# Mutating a minibinder against an archaeal DUF1284 protein

The target was a DUF1284 domain-containing protein from a Thermoprotei archaeon, possibly just one domain of it. Its site combined short strands with neighboring loops and helices.

Target sequence: MARLRGHHLICLHFFKPEALGEAFASKARHVLSRLESGEPIIVVDDADEVCSACPYLRGDECAYSEGAEEEIKAMDRDALKLLGLEKGAVTTWSYVKEKVSNVIGEWRSKYCSECEWNKSCFGA

Starting 90-residue minibinder: SLFKKLSKKELKKIIKELEKLAKNEDDFDKLVKRLSDIVTQVIENPNIPQSFGEALKQVAKFPDEETRFEYIKEIMEVIIRRLKKKLKKN

Predicted starting complex, target first:
Amino acid sequence: MARLRGHHLICLHFFKPEALGEAFASKARHVLSRLESGEPIIVVDDADEVCSACPYLRGDECAYSEGAEEEIKAMDRDALKLLGLEKGAVTTWSYVKEKVSNVIGEWRSKYCSECEWNKSCFGA
Amino acid sequence: SLFKKLSKKELKKIIKELEKLAKNEDDFDKLVKRLSDIVTQVIENPNIPQSFGEALKQVAKFPDEETRFEYIKEIMEVIIRRLKKKLKKN
């Protein structure tokens, strides 16, 4: 069963994983392939399988910047609120994708306008 | 909280039933039906039983019986573990 944190349930529909290097891209594509096959998802609140290949992971936390993990946990909570999910819920990629289509405008307004990867995710 | 407010007696009864099903039940459709009923019974947020229902539908589509049972039992073990954690806090 795939473990995914809240903001990954939204962002992985759009994120171009090559942006974080080959190791991350390989891991992200593997996880996405499993999700597309219908593998069930358990919603978690900490570093997930995708995080394990992130160049910014230090121990159990994101070290992209000072305080990054706390900010990411807040994003995770907001993502789950928008999706109507909670930590420990079981879901699927197709169920989440449908919910994401309804909330992506609000998500982009709050988190994507200042995001470093905005043009990569949504641009031409 | 994920779960409705349940008494210690209710929690123990549900955990025992889930453990029995996970260990002893070899009819996949019966597992799906009973697990769906339990999830609806114990979970506070009505969107969560809906997401579980869709997940069980996707698991049922796997052609390999071993894979179907592996995923449904993994889902059941997650629920059991979280209910046991809730029981300890009561």

Binder helix 3 lay along target Ala89 to Tyr95, while helix 4 covered target Met1, Pro40 and Ile42. All structures and binding outcomes here were computed, not measured. Each candidate was compared with the parent sequence, the best design up to then. Mutated residues belong to the binder, and their contact partners to the target.

## Pro51, Met62 and Arg85

The first candidate had proline in place of Ser51, methionine in place of Phe62 and arginine in place of Lys85, which lacked steady contacts. Ser51 had hydrogen-bonded to the target's Val90 backbone, and Phe62 had touched Gly38. Predicted affinity fell sharply. Proline, which cannot donate a hydrogen bond, lost the Val90 link, and binder Ile48 left target Leu85 and Ala89, suggesting a disturbed helix 3.

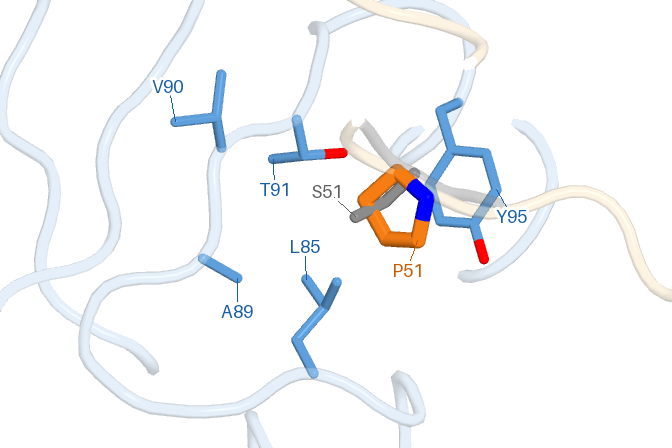
Proline in place of Ser51 near target Val90 and Tyr95, with the old side chain gray, the new one orange and target residues blue. In every panel, a dashed line is a polar contact in that particular model; the text counts only contacts that most of the models share.

## His54, Met62 and Asp82

Next came histidine in place of Glu54, methionine in place of Phe62 and aspartate in place of Arg82. Glu54 had rested on target Tyr95, Phe62 on Gly38, and Arg82 had hydrogen-bonded to the Lys87 backbone. The result was a predicted gain, and this became the parent sequence. His54 kept Tyr95 and added a hydrogen bond to Thr92, while Met62 and Asp82 only grazed the target. The new bond may have helped, as may removing a positive charge beside Lys87.

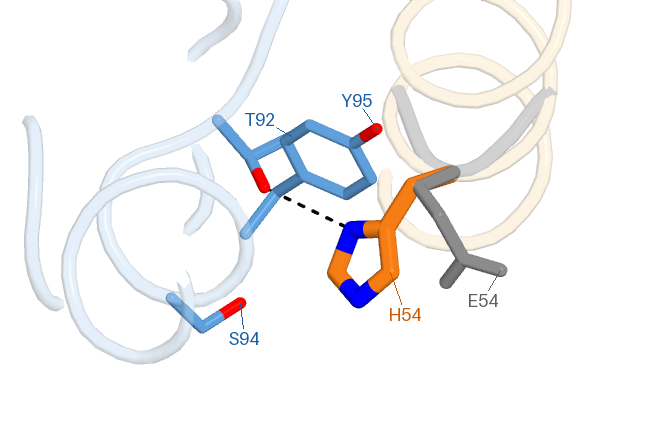
Histidine in place of Glu54, with target Thr92, Ser94 and Tyr95.

## Leu52, Arg54 and Lys82

Leucine in place of Phe52, which lay on target Ala89 and Val90, accompanied arginine in place of His54, the Thr92 partner, and lysine in place of Asp82, near Gly88. The combination was computed to be strongly unfavorable. Arg54 reached Ser94 and formed a salt bridge with Glu98, but these apparently did not offset losses that included the Thr92 bond and binder Tyr71's bond to Glu39.

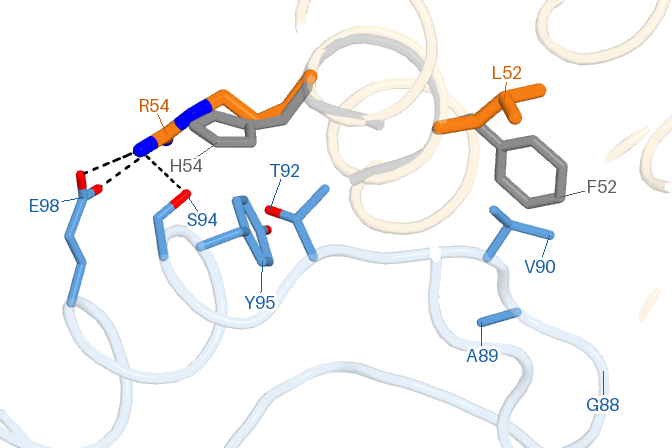
Arginine in place of His54 and leucine in place of Phe52, with target Val90, Thr92 and Glu98.

## Glu47, Pro51 and Thr58

This candidate carried glutamate in place of Asn47, proline in place of Ser51 and threonine in place of Gln58. The old residues had hydrogen-bonded to target Tyr95 and Val90 and touched Thr92, respectively. A large predicted loss followed. Thr58 kept its contact, but both hydrogen bonds vanished and binder Ile48 again lost packing, plausibly loosening the start of helix 3.

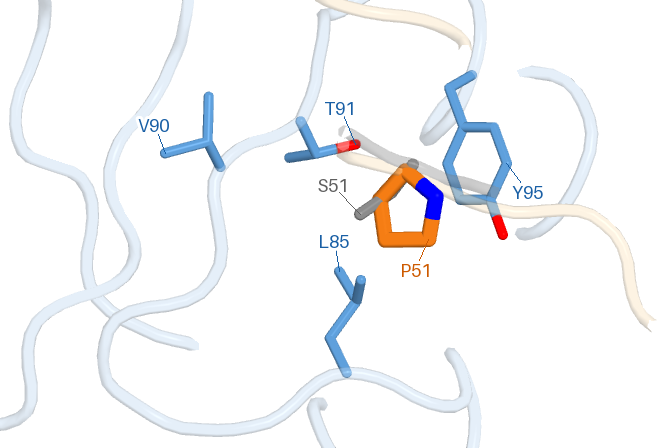
Proline in place of Ser51, with target Leu85, Val90 and Tyr95.

## Asn1, Ile2 and Tyr58

Asparagine in place of Ser1 and isoleucine in place of Leu2 altered the binder's tip, beside target Glu86 and Gly88, while tyrosine in place of Gln58 altered a Thr92 contact. Predicted affinity dropped steeply. Tyr58 added Gly38, but position 2 lost Gly88 and its backbone bond to Glu86, and binder Tyr71 lost its Glu39 bond. Either loss could have contributed.

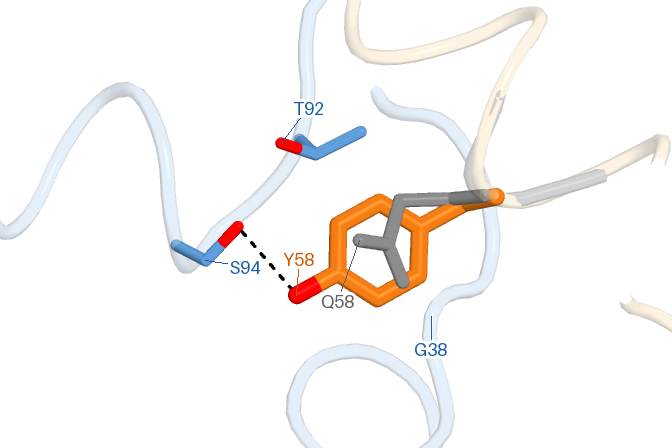
Tyrosine in place of Gln58, with target Gly38, Thr92 and Ser94.

## Phe48, Arg58 and Phe71

The mutations were phenylalanine in place of Ile48, arginine in place of Gln58 and phenylalanine in place of Tyr71. Ile48 had covered target Leu85, Glu86 and Ala89, Gln58 had touched Thr92, and Tyr71 had hydrogen-bonded to Glu39. They proved very unfavorable in the prediction. Although Arg58 bonded to Ser94 and the Glu36 backbone, Phe48 left Leu85 and Glu86, and Phe71 lacked the hydroxyl for Glu39, which probably mattered more.

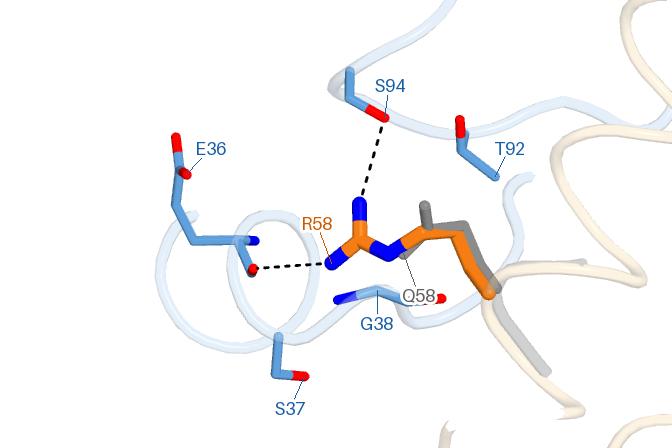
Arginine in place of Gln58, with target Glu36, Thr92 and Ser94.

## Val48, His71 and Trp78

Valine in place of Ile48 and histidine in place of Tyr71 revisited those contacts, joined by tryptophan in place of Val78, which sat on target Met1 and Ile42. The predicted loss was large. Trp78 found no new partners, Val48 retained only Ala89, and His71 made no Glu39 bond, so the shorter side chains may have lacked reach.

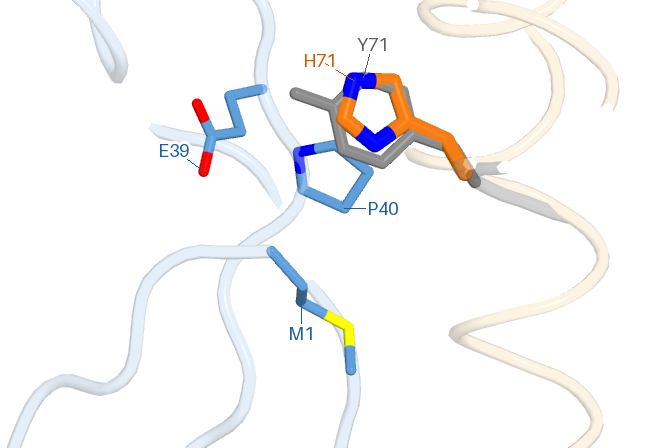
Histidine in place of Tyr71, with target Met1, Glu39 and Pro40.

## Leu48, Ala51 and Phe54

Here leucine in place of Ile48, on the target's Leu85 patch, came with alanine in place of Ser51 and phenylalanine in place of His54, the partners of Val90 and Thr92. Computed affinity fell a long way. Leu48 preserved its contacts, but both side-chain hydrogen bonds disappeared, along with binder Phe52's backbone bond to Val90. Helix 3 seemed to have lost its polar hold on the strand.

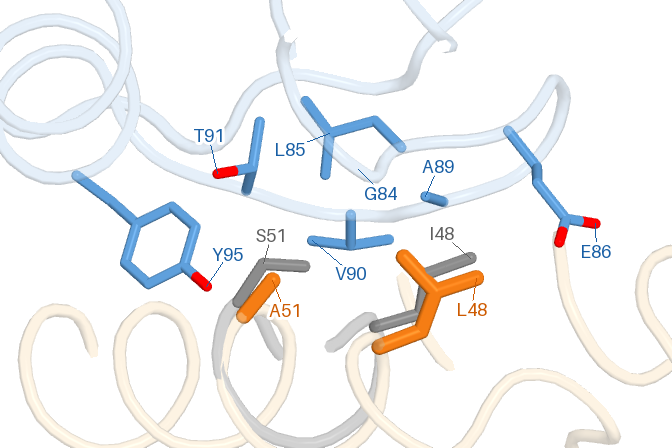
Leucine in place of Ile48 and alanine in place of Ser51, with target Leu85, Ala89 and Val90.

## Ser45, Pro51 and Phe71

Serine in place of Asn45, proline in place of Ser51 and phenylalanine in place of Tyr71 changed residues hydrogen-bonded to target Gly84, Val90 and Glu39, respectively. Predicted affinity was far lower. All three bonds were gone, a likely cause, though their shares could not be separated.

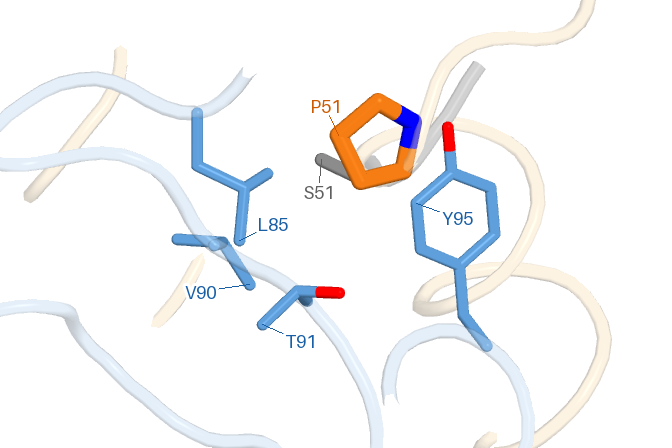
Proline in place of Ser51, with target Val90, Thr91 and Tyr95.

## Glu45, Leu55 and Thr78

This set comprised glutamate in place of Asn45, leucine in place of Ala55 and threonine in place of Val78. The originals had met target Gly84, Thr91, and Met1 with Ile42, respectively. It brought a heavy predicted loss, and the binder could not be placed reliably. Crowding at Thr91 or a hydroxyl on a hydrophobic patch were possible causes.

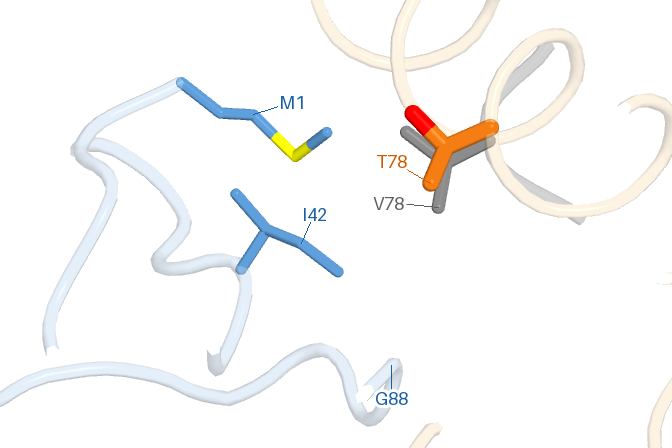
Threonine in place of Val78, laid onto the earlier design's pose, with target Met1 and Ile42.

## Tyr52, Arg54 and Glu55

Helix 3 received tyrosine in place of Phe52, arginine in place of His54 and glutamate in place of Ala55, at residues facing target Ala89 to Thr92. Predicted affinity plunged, and the modelled arrangement was uncertain. No contacts could explain this, though a long, charged side chain might fit poorly where alanine had met Thr91.

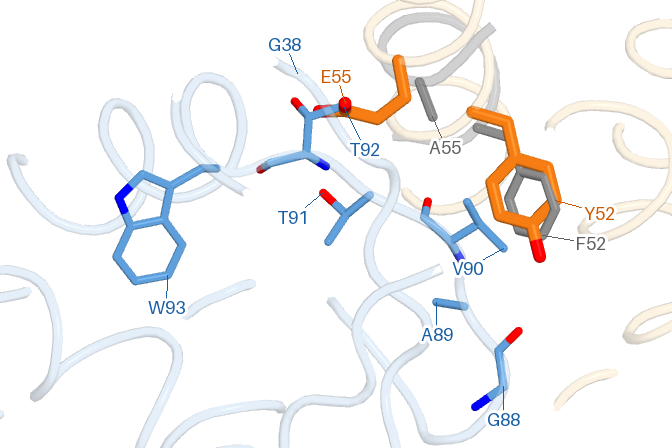
Tyrosine in place of Phe52 and glutamate in place of Ala55, laid onto the earlier design's pose, with target Val90 and Thr91.

## Asn2, Ser55 and Leu58

Asparagine in place of Leu2, serine in place of Ala55 and leucine in place of Gln58 affected contacts with target Gly88, Thr91 and Thr92, respectively. These were computed to be highly unfavorable. The binder docked differently, with Asn2 disengaged, Leu58 on Val90, and Ser55 bonded to the Gly88 and Val90 backbones. The hydroxyl may have encouraged a poorer alignment.

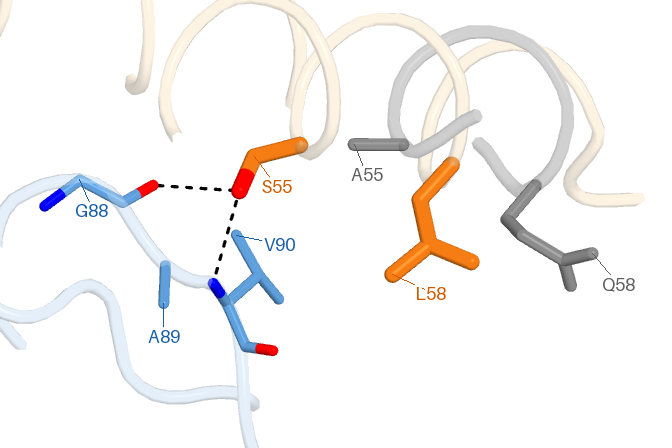
Serine in place of Ala55 and leucine in place of Gln58, with the old binder laid onto the new pose near target Gly88 and Val90.

## Ser45, Ala51 and Gln74

The candidate had serine in place of Asn45, alanine in place of Ser51 and glutamine in place of Glu74, whose hydrogen bonds had gone to the backbones of target Gly84, Val90 and Met1. A substantial predicted loss resulted. Gln74 kept its bond, but the other two disappeared, perhaps a costly pair to lose in this parent sequence.

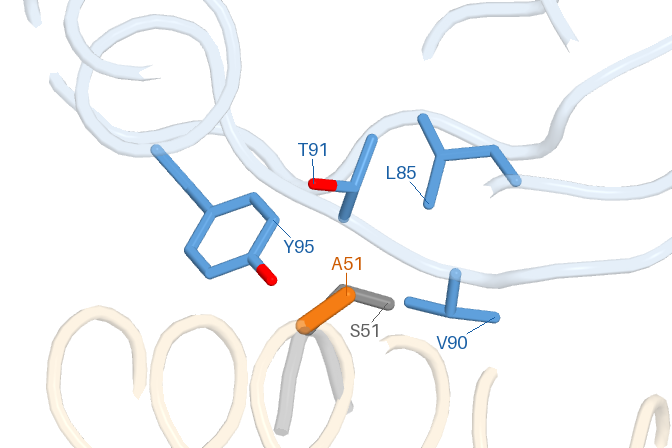
Alanine in place of Ser51, with target Val90, Thr91 and Tyr95.

## Glu41, Ile49 and Thr52

Glutamate in place of Gln41 and isoleucine in place of Pro49 changed residues without steady contacts, while threonine in place of Phe52 removed a ring from target Ala89 and Val90. Predicted affinity rose, making this the parent sequence. Thr52 kept the backbone bond to Val90 without the ring's packing, and binder Gln50 gained a hydrogen bond to Tyr95. The contacts explained little, but helix 3 may have settled better.

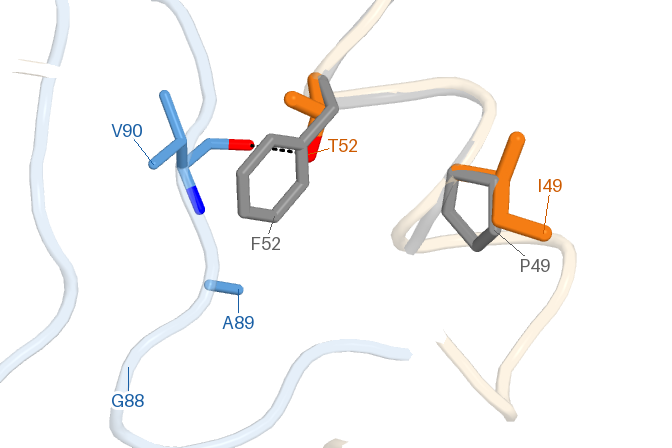
Threonine in place of Phe52 and isoleucine in place of Pro49, with target Gly88, Ala89 and Val90.

## Asn48, Arg50 and Ala51

Asparagine in place of Ile48, arginine in place of Gln50 and alanine in place of Ser51 altered contacts with the target's Leu85 patch, Tyr95 and Val90, respectively. Predicted affinity held about level, and the parent sequence stayed. Asn48 bonded to the Glu86 backbone, possibly offsetting the lost Tyr95 and Val90 bonds and Arg50's approach to the like-charged Lys99.

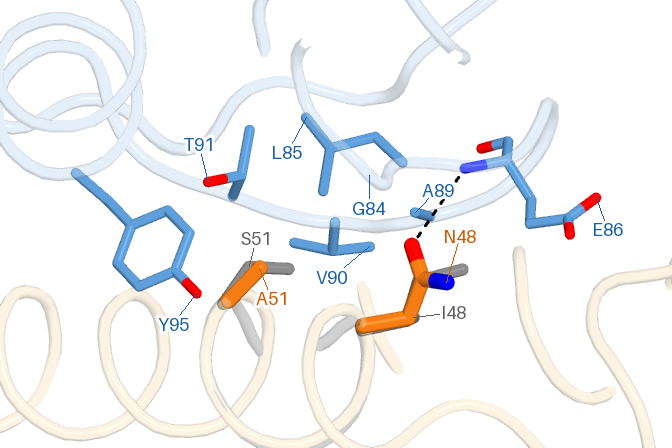
Asparagine in place of Ile48 and alanine in place of Ser51, with target Glu86 and Val90.

## Val48, Pro51 and Ala52

Valine in place of Ile48, proline in place of Ser51 and alanine in place of Thr52 spanned the contacts from target Leu85 to Val90. The computed effect was severely unfavorable. Ala52 kept its backbone bond, but Val48 touched only Glu86, and binder Asn45 and Asn47 lost their bonds to Gly84 and Tyr95. Proline may again have distorted this region.

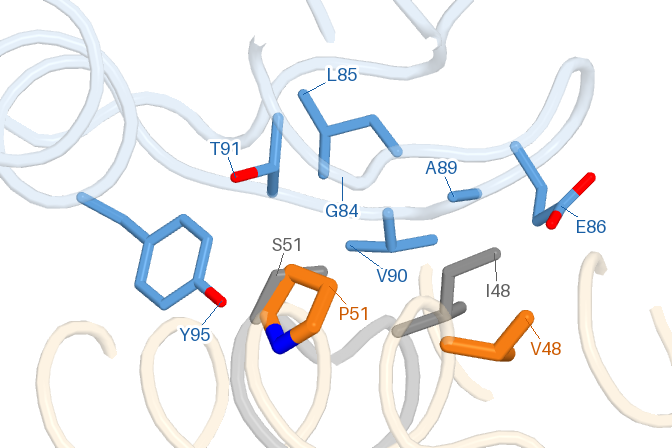
Proline in place of Ser51 and valine in place of Ile48, with target Leu85, Glu86 and Val90.

## Ala51, Gln74 and Gln82

Alanine in place of Ser51 and glutamine in place of Glu74, the partners of target Val90 and Met1, returned with glutamine in place of Asp82, which had brushed Gly88. Predicted affinity was essentially unchanged, so none was kept. Gln74 held Met1, Gln82 bonded to the Gly88 backbone, and binder Thr52 and Ala55 added packing. Losing the serine hydroxyl therefore appeared tolerable with compensation.

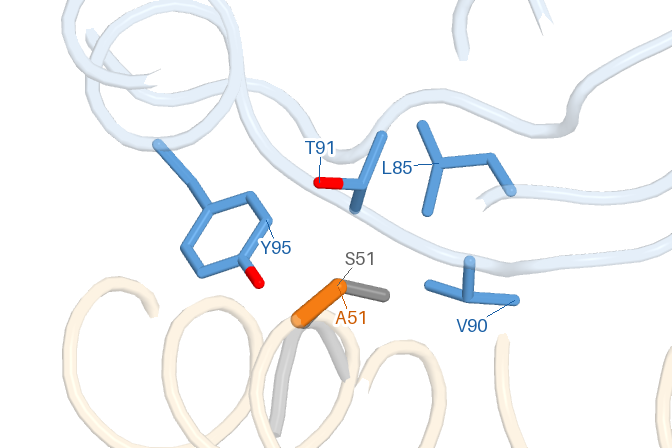
Alanine in place of Ser51, with target Leu85, Val90 and Thr91.

## Glu50, Arg51 and Ile59

Glutamate in place of Gln50, arginine in place of Ser51 and isoleucine in place of Val59 changed the partners of target Tyr95, Val90 and Pro40. Predicted affinity fell markedly. Ile59 kept Pro40 and Arg51 formed a salt bridge with Glu86, but hydrogen bonds to Gly84, Val90 and Tyr95 were lost. Arginine was probably too bulky there.

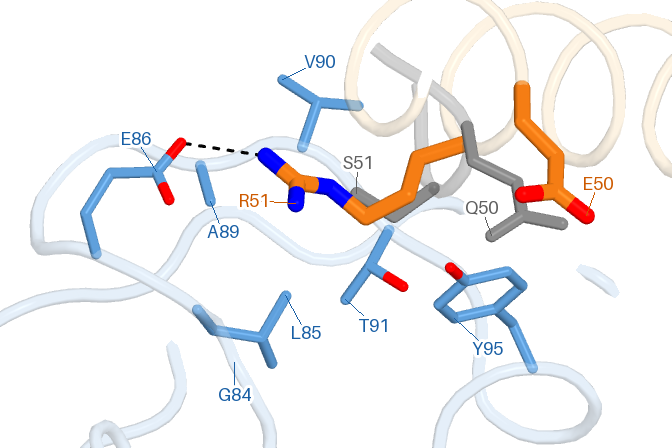
Arginine in place of Ser51 and glutamate in place of Gln50, with target Glu86, Val90 and Tyr95.

## Gln47, Asn51 and Phe75

Glutamine in place of Asn47 and asparagine in place of Ser51 enlarged residues bonded to target Tyr95 and Val90, and phenylalanine in place of Ile75 enlarged one lying on Met1, Pro40 and Val90. The predicted loss was large, with no trustworthy model of the complex. Overcrowding was plausible but unconfirmed.

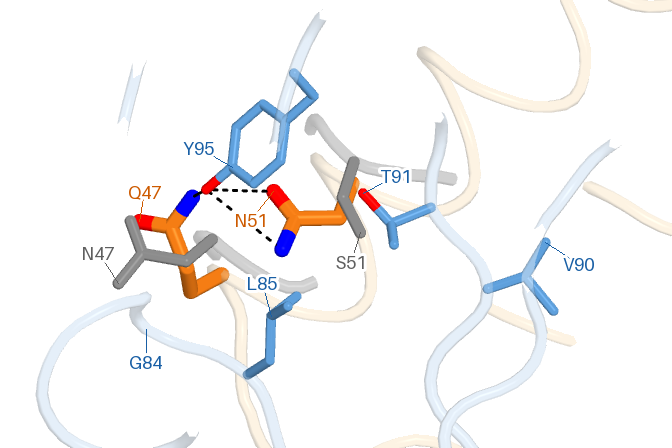
Asparagine in place of Ser51 and glutamine in place of Asn47, with target Val90 and Tyr95.

## The resulting design

The best design carried Glu41, Ile49, Thr52, His54, Met62 and Asp82. Its predicted affinity was far above the starting design's, and its modelled interface was confident.

Final sequence: SLFKKLSKKELKKIIKELEKLAKNEDDFDKLVKRLSDIVTEVIENPNIIQSTGHALKQVAKMPDEETRFEYIKEIMEVIIRDLKKKLKKN

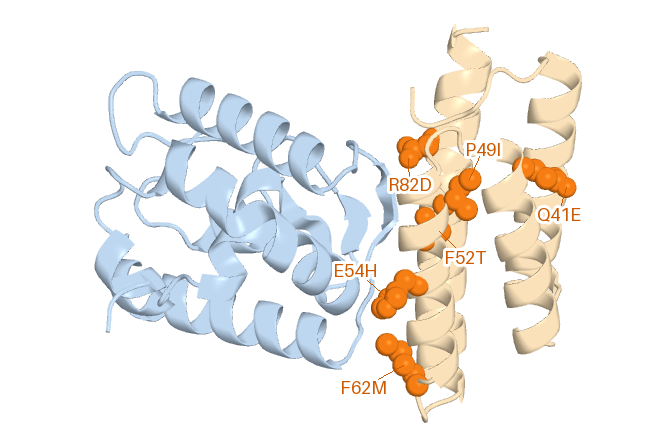
The final complex, with the target pale blue, the binder pale orange and side chains that differ from the start as orange spheres.

## What the target wanted from a binder

Although no mutation was tested alone, the predictions favored a helix 3 hydrogen-bonded to the target's Val90 backbone, through the backbone of position 52 and a small side chain at 51, preferably serine. Position 52 needed no aromatic ring. They also favored binder His54 and Gln50 against target Thr92 and Tyr95, a small Ala55, and Asn45 and Ile48 along the target's Gly84 to Ala89 stretch.

Elsewhere, the preferred designs covered target Met1, Pro40 and Ile42 with hydrophobic binder Val59, Ile75 and Val78, and offered Tyr71's hydroxyl to target Glu39. The predictions argued against proline or larger side chains at binder position 51, enlarging Ala55, and trading the existing hydrogen bonds for peripheral salt bridges.